# Mutating a nanobody against a DRBM domain-containing protein

Our target is a DRBM domain-containing protein from Sistotremastrum.

Target sequence: MPGQTEWQRFQALIRAHQFQTDDYLNKLNELAQQNHINLTWNDTSDGPSHDKLWQSYPTVGGEALGKFLQAAANRQAARGLSAREVYSQIRGL

Starting nanobody, numbered sequentially along the chain: EVQLVESGGGLVQTGDSLRLSCAASGSISTESVYAWFRQAPGKQRELVARVDGDGVAYYADFAKVRFTISRDTAKQTVYLQMSSLRPEDTAVYYCAVLEGQTLYWGQGTQVTVSS

Predicted structure:
Amino acid sequence: MPGQTEWQRFQALIRAHQFQTDDYLNKLNELAQQNHINLTWNDTSDGPSHDKLWQSYPTVGGEALGKFLQAAANRQAARGLSAREVYSQIRGL
Amino acid sequence: EVQLVESGGGLVQTGDSLRLSCAASGSISTESVYAWFRQAPGKQRELVARVDGDGVAYYADFAKVRFTISRDTAKQTVYLQMSSLRPEDTAVYYCAVLEGQTLYWGQGTQVTVSS
């Protein structure tokens, strides 16, 4: 069955583009948008409002990538940690 | 419907080891990601470790040396082996599983490490 998945394409793009900042969330979103990769972030939260925990992981081209699940005190931070994990794992760092 | 039950918590002394278990009921894909979180008094719940369907593990910095996550796919069970326990490891430990796009949580098991 020929053809790359969007996740396979995105991995190749990540390998080809060294980010010059540590803003991995924004850089991954930009890279995906510029290359027509459907990158979305799956967010959940748990706990009371004063002690809420957010969890996040990406979906690329309909493929949920729960292996990059991360958690933080707010949604953007959870996404940021997950994005850093994606970048780091794909680039072998 | 997935339900998670943690066990293995208790009162131990500094330097002891302890093994936590979390059994999941219901139908769970082998691709699911299992995780352990903890919440110490007055602190936010934090990720301790996770293991994906390929058996690849991630550890928070505080856990990298002293803790090991593992899973038994046939039993739908995840484990956390904790070694060289310290008073700062005192917390409620929560099991979680990401099945599909739904994150399920256990009720938590208390671990108390006395000095």
């Amino acid at each position: 069955m020929p053809g790359q998945t969007e996740w396979q394409r995105f991995q190749a793009l990540i390998r080809a583009h060294q980010f010059q900042t540590d803003d991995y969330l924004n850089k991954l979103n930009e890279l995906a948008q510029q290359n027509h990769i459907n990158l979305t972030w799956n967010d959940t939260s748990d706990g009371p409002s004063h002690d809420k925990l957010w969890q996040s992981y990406p979906t690329v081209g309909g493929e949920a990538l729960g292996k990059f699940l991360q958690a933080a005190a707010n949604r953007q931070a959870a996404r940021g940690l997950s994005a850093r994990e994606v970048y780091s794992q794909i680039r072998g760092l | 419907e997935v339900q998670l039950v943690e066990s293995g918590g208790g009162l131990v002394q500094t330097g002891d080891s302890l093994r936590l278990s979390c059994a999941a009921s219901g139908s769970i894909s082998t691709e699911s990601v299992y995780a352990w979180f903890r919440q110490a008094p007055g602190k936010q719940r934090e990720l301790v470790a996770r293991v994906d369907g390929d058996g690849v593990a991630y550890y928070a910095d505080f856990a990298k040396v002293r803790f090991t996550i593992s899973r038994d796919t046939a039993k739908q069970t995840v484990y956390l082996q904790m070694s060289s326990l310290r008073p700062e490891d005192t917390a409620v430990y929560y099991c979680a599983v990401l099945e599909g796009q739904t994150l399920y949580w256990g009720q938590g098991t208390q671990v108390t490490v006395s000095s």

Every structure and every effect on binding here is a computer prediction, and none has been measured.

## 1. Leu98Glu

We begin in the binder's CDR3 with Leu98Glu. The starting design, our reference, has no reliable placement on the target, so we cannot say what Leu98 touches. On this prediction, the mutation would make binding weaker. The mutant cannot be placed reliably either, leaving no contacts to explain why. We keep the leucine.

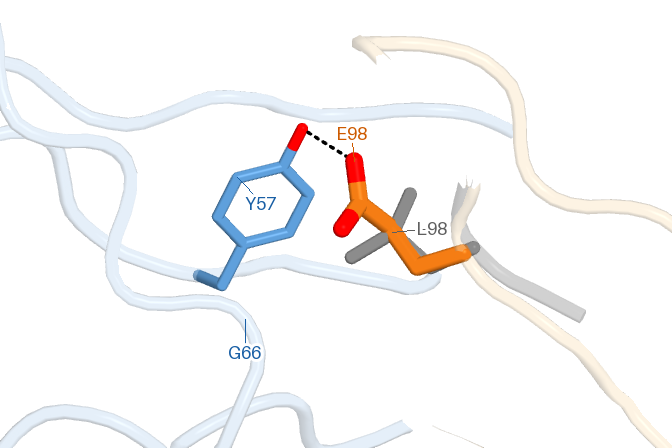
Leu98Glu, with the old side chain in gray, the new one in orange, and target residues Tyr57 and Gly66 in blue. Dashes in these pictures mark polar contacts in a single prediction; the text follows the consensus of the predictions, so the two can differ.

## 2. Arg50Thr

Now we turn to CDR2 and Arg50Thr, again with no trustworthy contacts for the old residue. Set against the reference, this mutant's predicted binding is far superior, and it becomes our new reference.

We now have a credible complex, where Thr50 just grazes the target's Lys67 and Leu69. Since it contributes so little contact, the gain may come from removing an arginine that fits poorly here.

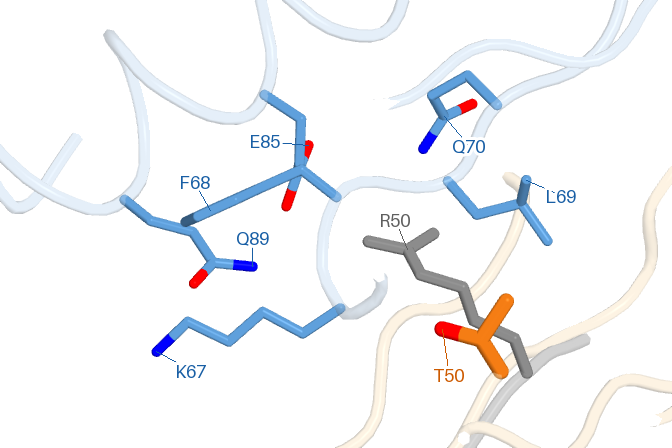
Arg50Thr beside target residues Lys67, Leu69 and Glu85.

## 3. Tyr58Gly

The binder's Tyr58, also in CDR2, lies against the target's Gln70 and Glu85 and hydrogen-bonds to Gln70. Given Tyr58Gly, the binder is expected to bind worse, so the tyrosine stays.

Glycine only brushes the target's Gln89. Elsewhere, the binder's Phe37 shifts from target Leu53 to Leu69, and its Arg45 loses a salt bridge to target Asp46. A new hydrogen bond from binder Thr50 apparently cannot make up for the missing ring.

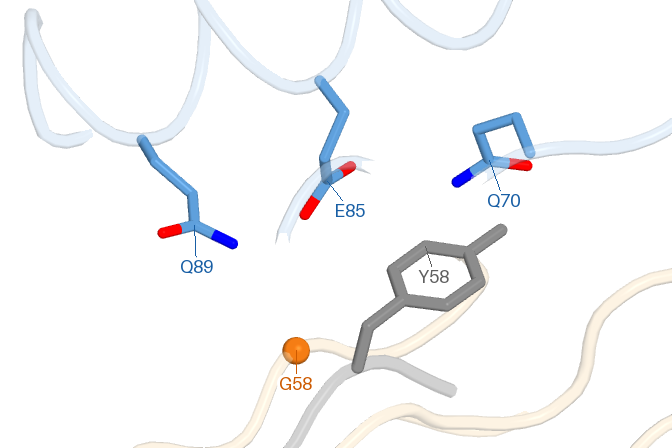
Tyr58Gly with target residues Gln70, Glu85 and Gln89.

## 4. Tyr58Trp

Take that same tyrosine, resting on the target's Gln70 and Glu85, and try Tyr58Trp. On this prediction, binding would be much stronger, and we carry the tryptophan forward.

It covers both residues, with a hydrogen bond now going to Glu85 instead of Gln70. Polar side chains have hydrocarbon stems too, and the broader ring probably packs over them more fully.

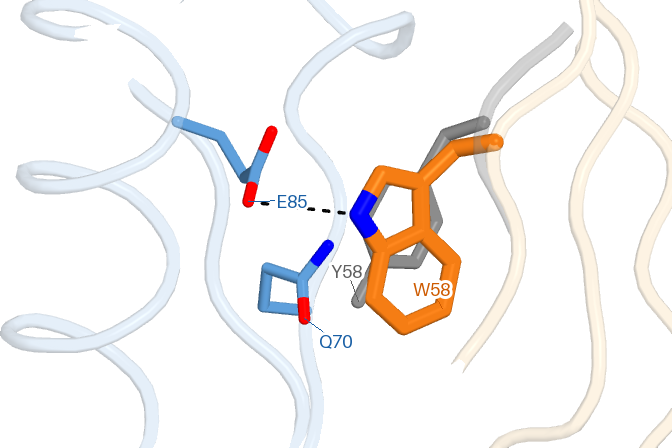
Tyr58Trp next to the target's Gln70 and Glu85.

## 5. Leu103Asn

Back in CDR3, Leu103 sits against Gln55 on a strand of the target. We compare Leu103Asn with the reference, and its computed binding is far inferior. Leucine stays.

Asparagine hydrogen-bonds to the target's Thr44 and Gln55, and the backbone of binder Gly100 bonds to target Tyr57. Why doesn't that help? Polar groups must shed water to make such bonds, so they may not repay the loss of leucine's nonpolar packing.

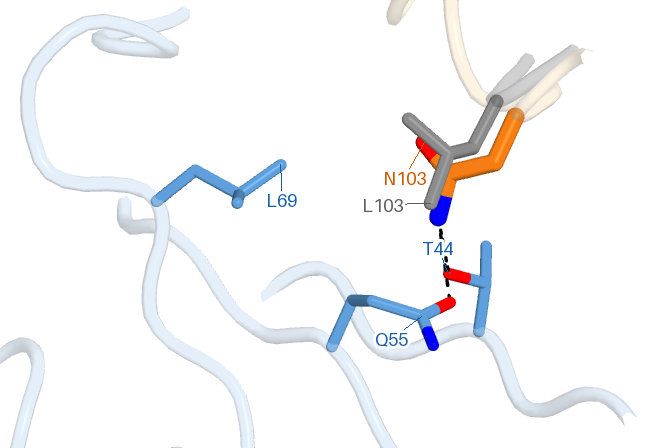
Leu103Asn among target residues Thr44, Gln55 and Leu69.

## 6. Asp52Glu + Leu98Phe + Leu103Ile

Here we make three mutations together: Asp52Glu + Leu98Phe + Leu103Ile. In the reference, CDR2's Asp52 touches target Lys67, Leu98 touches target Tyr57 and Gly66, and Leu103 touches target Gln55. With these mutations, the model says, the binder will likely bind much worse, so we keep none.

Glu52 adds contact with Gly66 and a hydrogen bond to the Lys67 backbone. Phe98 moves onto the target's Gln55 and Leu69, and Ile103 onto its Thr44. The rearranged CDR3 packing may be the cost, but we cannot single out one mutation.

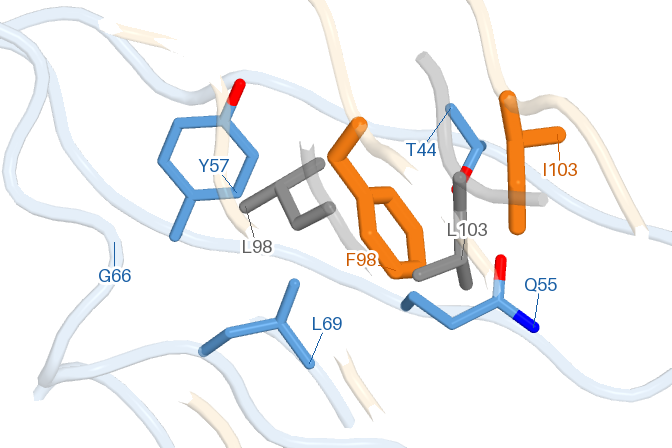
Leu98Phe and Leu103Ile with target residues Thr44, Gln55, Tyr57, Gly66 and Leu69.

## 7. Thr50Trp + Trp58Ser + Gln101Tyr

Next comes Thr50Trp + Trp58Ser + Gln101Tyr. Thr50 skims target Leu69, Trp58 covers target Gln70 and Glu85, and CDR3's Gln101 lightly meets target Asn42, Thr44, Tyr57 and Thr59. On this prediction, the combination would make binding much weaker, and the reference stands.

The mutant has no dependable placement. Losing the ring at 58 is a plausible cause, as is crowding at 50, but the effects cannot be separated.

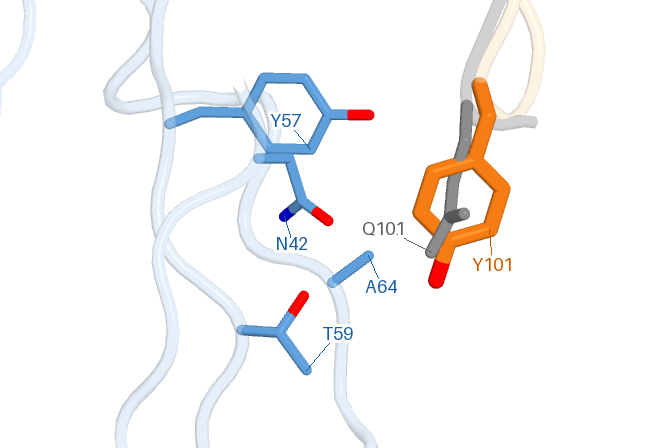
Gln101Tyr near target residues Asn42, Tyr57, Thr59 and Ala64.

## 8. Asp52Lys + Trp58Asn + Gln101Ile

In Asp52Lys + Trp58Asn + Gln101Ile, we replace the binder's contact with target Lys67, its ring over Gln70 and Glu85, and the lightly engaged glutamine. Against the reference, predicted binding is far inferior, and we discard all three.

Again the model cannot settle on a complex. The ring is gone, and a positive charge near the target's Lys67 could add repulsion, though both explanations are conjecture.

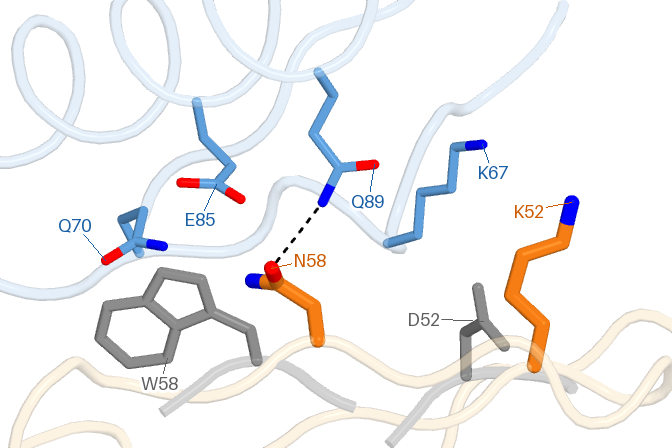
Trp58Asn and Asp52Lys with target residues Lys67, Gln70, Glu85 and Gln89.

## 9. Asp52Ser

Let's change the binder's Asp52 alone, where it leans on target Lys67. Given Asp52Ser, the binder is expected to bind about as well as before, so the reference keeps aspartate.

Serine makes the same contact, which suggests that the negative charge contributes little here, even beside a lysine.

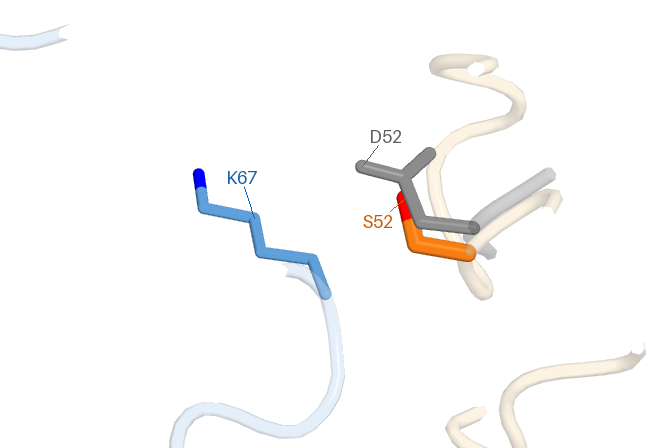
Asp52Ser beside the target's Lys67.

## 10. Val33Gln

Over in CDR1, Val33 rests on Gly66 in a target loop. On this prediction, Val33Gln would make binding weaker, and we retain valine.

Glutamine touches the target's Gly66 and Lys67 and hydrogen-bonds to the Lys67 backbone, while binder Trp105 gains contact with target Leu53. Those additions don't explain the decline. Perhaps a compact, nonpolar side chain suits this loop better.

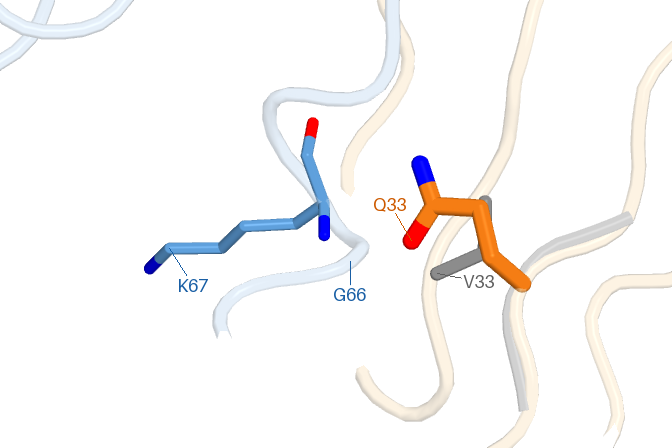
Val33Gln against target residues Gly66 and Lys67.

## 11. Thr50Lys + Gly55Asp + Gly100Thr

Now consider Thr50Lys + Gly55Asp + Gly100Thr. Thr50 grazes target Leu69, CDR2's Gly55 has no lasting contact, and CDR3's Gly100 brushes target Tyr57. Set against the reference, this mutant's computed binding is superior, and all three mutations go forward.

Lys50 hydrogen-bonds to the backbone of target Lys67 and Leu69 and forms a salt bridge with Glu85. The binder's Trp58 loses its hydrogen bond to Glu85, while its framework residues Gln44 and Trp105 gain packing on target Leu53.

Neither Asp55 nor Thr100 holds a steady contact, so lysine is the likeliest contributor, though it is not tested alone. Its slim tip may fit where arginine's broad one does not.

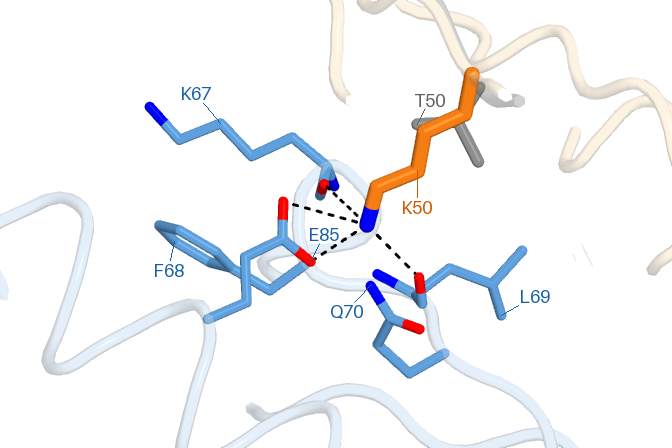
Thr50Lys with target residues Lys67, Leu69 and Glu85.

## 12. Trp58Leu

In our new reference, Trp58 still lies across the target's Gln70 and Glu85. Given Trp58Leu, the binder is predicted to bind worse, so tryptophan remains.

Leucine packs only against Glu85, and the binder's Leu47 also loses its contact with Gln70. Being hydrophobic seems insufficient without the breadth to span both residues.

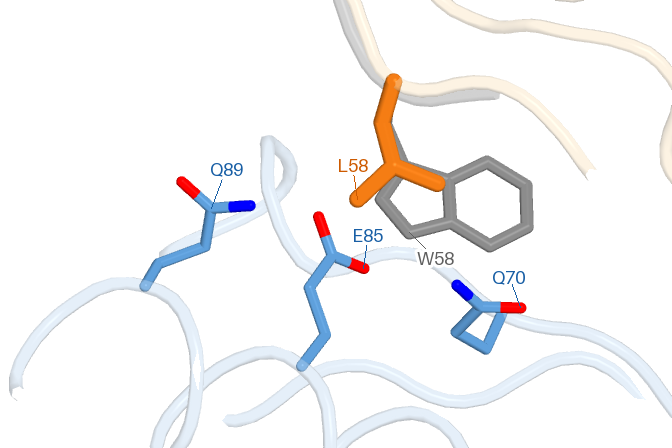
Trp58Leu near target residues Gln70, Glu85 and Qln89's position, Gln89.

## 13. Trp58Tyr

What about Trp58Tyr, which returns the original ring to the target's Gln70 and Glu85? On this prediction, it would make binding weaker, and we stay with tryptophan.

Tyrosine touches both residues and hydrogen-bonds to Gln70, but binder Leu47 again loses Gln70. With either threonine or lysine at 50, ring size appears to matter more than that bond.

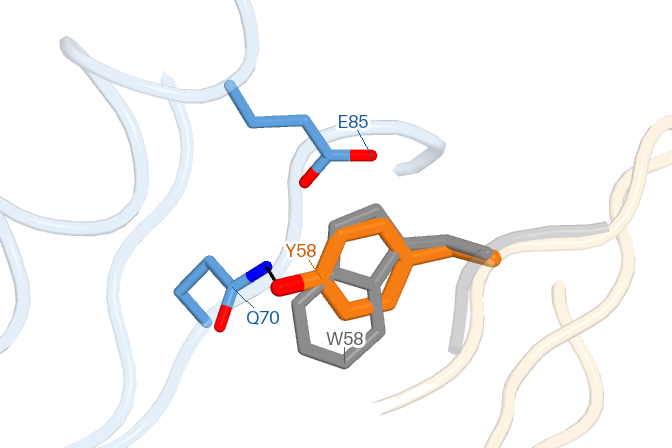
Trp58Tyr alongside the target's Gln70 and Glu85.

## 14. Val33Tyr

The binder's Val33 now sits against target Lys67. We compare Val33Tyr with the reference, and its modelled binding is inferior, so valine stays.

Tyrosine reaches the target's Gly66 as well as Lys67. But binder Asp52 loses Lys67, and binder Gln44 loses both its packing on target Leu53 and its hydrogen bond to the backbone of target Lys52. The extra bulk may nudge the whole nanobody out of position.

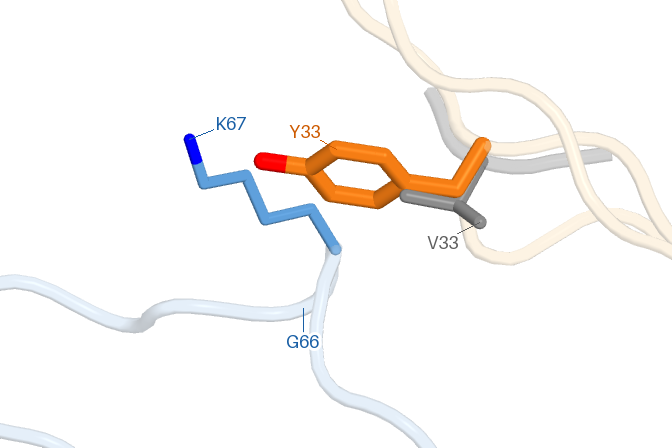
Val33Tyr with target residues Gly66 and Lys67.

## 15. Gln101Asp

The binder's Gln101 now packs against target Ala64. Given Gln101Asp, the binder is expected to bind essentially no differently, and the reference is unchanged.

Aspartate gives up Ala64 and only skims the target's Tyr57, so the glutamine's contact is probably worth little.

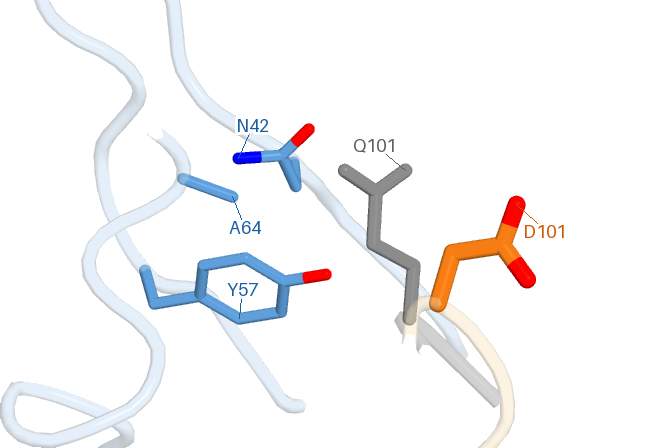
Gln101Asp near target residues Asn42, Tyr57 and Ala64.

## 16. Val33Asp + Lys50Val + Leu98Ile

Our next mutant is Val33Asp + Lys50Val + Leu98Ile. Val33 touches target Lys67, Lys50 bonds to the target's loop backbone and Glu85, and Leu98 rests on target Tyr57 and Gly66. On this prediction, the trio would make binding much weaker, and we set it aside.

Asp33 hydrogen-bonds to the Gly66 and Lys67 backbone, and Ile98 keeps leucine's partners while adding target Leu69. Val50, however, makes only glancing contacts, and binder Trp105 loses its packing on target Asp46 and Leu53. Losing lysine's bonds probably hurts, but the other mutations may share the cost.

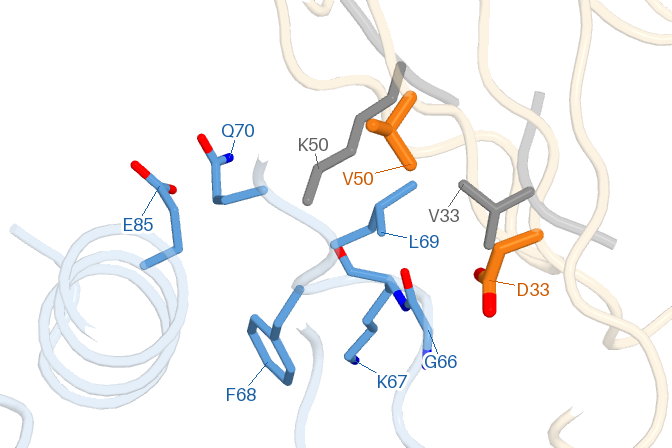
Lys50Val and Val33Asp with target residues Gly66, Lys67, Leu69 and Glu85.

## 17. Leu103Gln

We return to the binder's Leu103, still against target Gln55, with Leu103Gln. Set against the reference, its predicted binding is far inferior, and leucine stays.

Glutamine both packs against Gln55 and hydrogen-bonds to it, and binder Thr100 picks up target Tyr57. Yet binder Leu98 loses Tyr57, and binder Gln44 loses target Lys52 and Leu53. As with asparagine, a polar amide seems a poor substitute for a nonpolar side chain here.

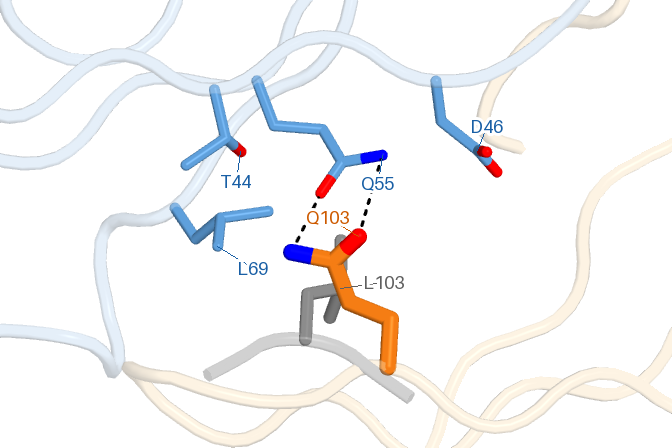
Leu103Gln among target residues Thr44, Asp46, Gln55 and Leu69.

## What this target wants from a binder

Our best design is mutant 11, which differs from the start by Arg50Lys + Gly55Asp + Tyr58Trp + Gly100Thr. It is predicted to bind far better than the start, with a confidently modelled interface.

Final sequence: EVQLVESGGGLVQTGDSLRLSCAASGSISTESVYAWFRQAPGKQRELVAKVDGDDVAWYADFAKVRFTISRDTAKQTVYLQMSSLRPEDTAVYYCAVLETQTLYWGQGTQVTVSS

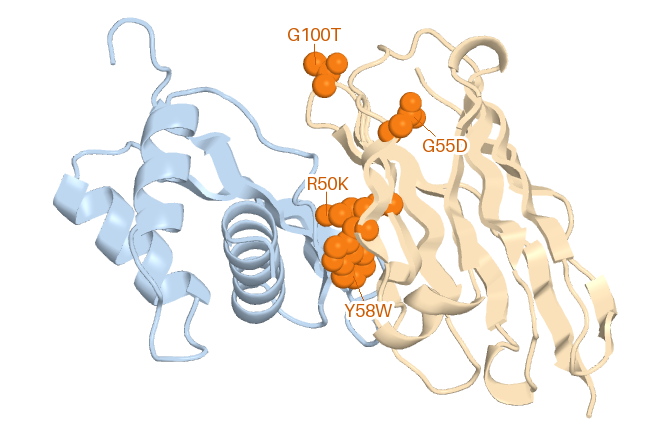
The whole final complex, with the target in pale blue, the binder in pale orange, and side chains that differ from the start as orange spheres.

So what do the predictions favor? In CDR2, they favor a broad aromatic ring at 58, with tryptophan the best we tried, spanning the target's Gln70 and helical Glu85. At 50, threonine does far better than arginine. Lysine, reaching Glu85 and the backbone of the target's loop, appears better still, though it arrives with two other mutations.

They also favor compact valine at binder position 33 beside target Lys67, and leucines at 98 and 103 against the target's Tyr57, Gly66 and Gln55. Binder positions 52 and 101 each tolerate a small polar substitute.

The framework carries contacts too, although we never mutate it. The binder's Phe37, Gln44, Arg45 and Trp105 gather around target Leu53, its Gln39 and Trp105 hydrogen-bond to target Asp51 and Asp46 respectively, and its Leu47 meets target Gln70.

The predictions argue against shrinking the binder's residue 58, enlarging 33, or putting glutamate at 98 or an amide at 103. And on this surface, an extra hydrogen bond is seldom predicted to pay when it costs well-fitted packing.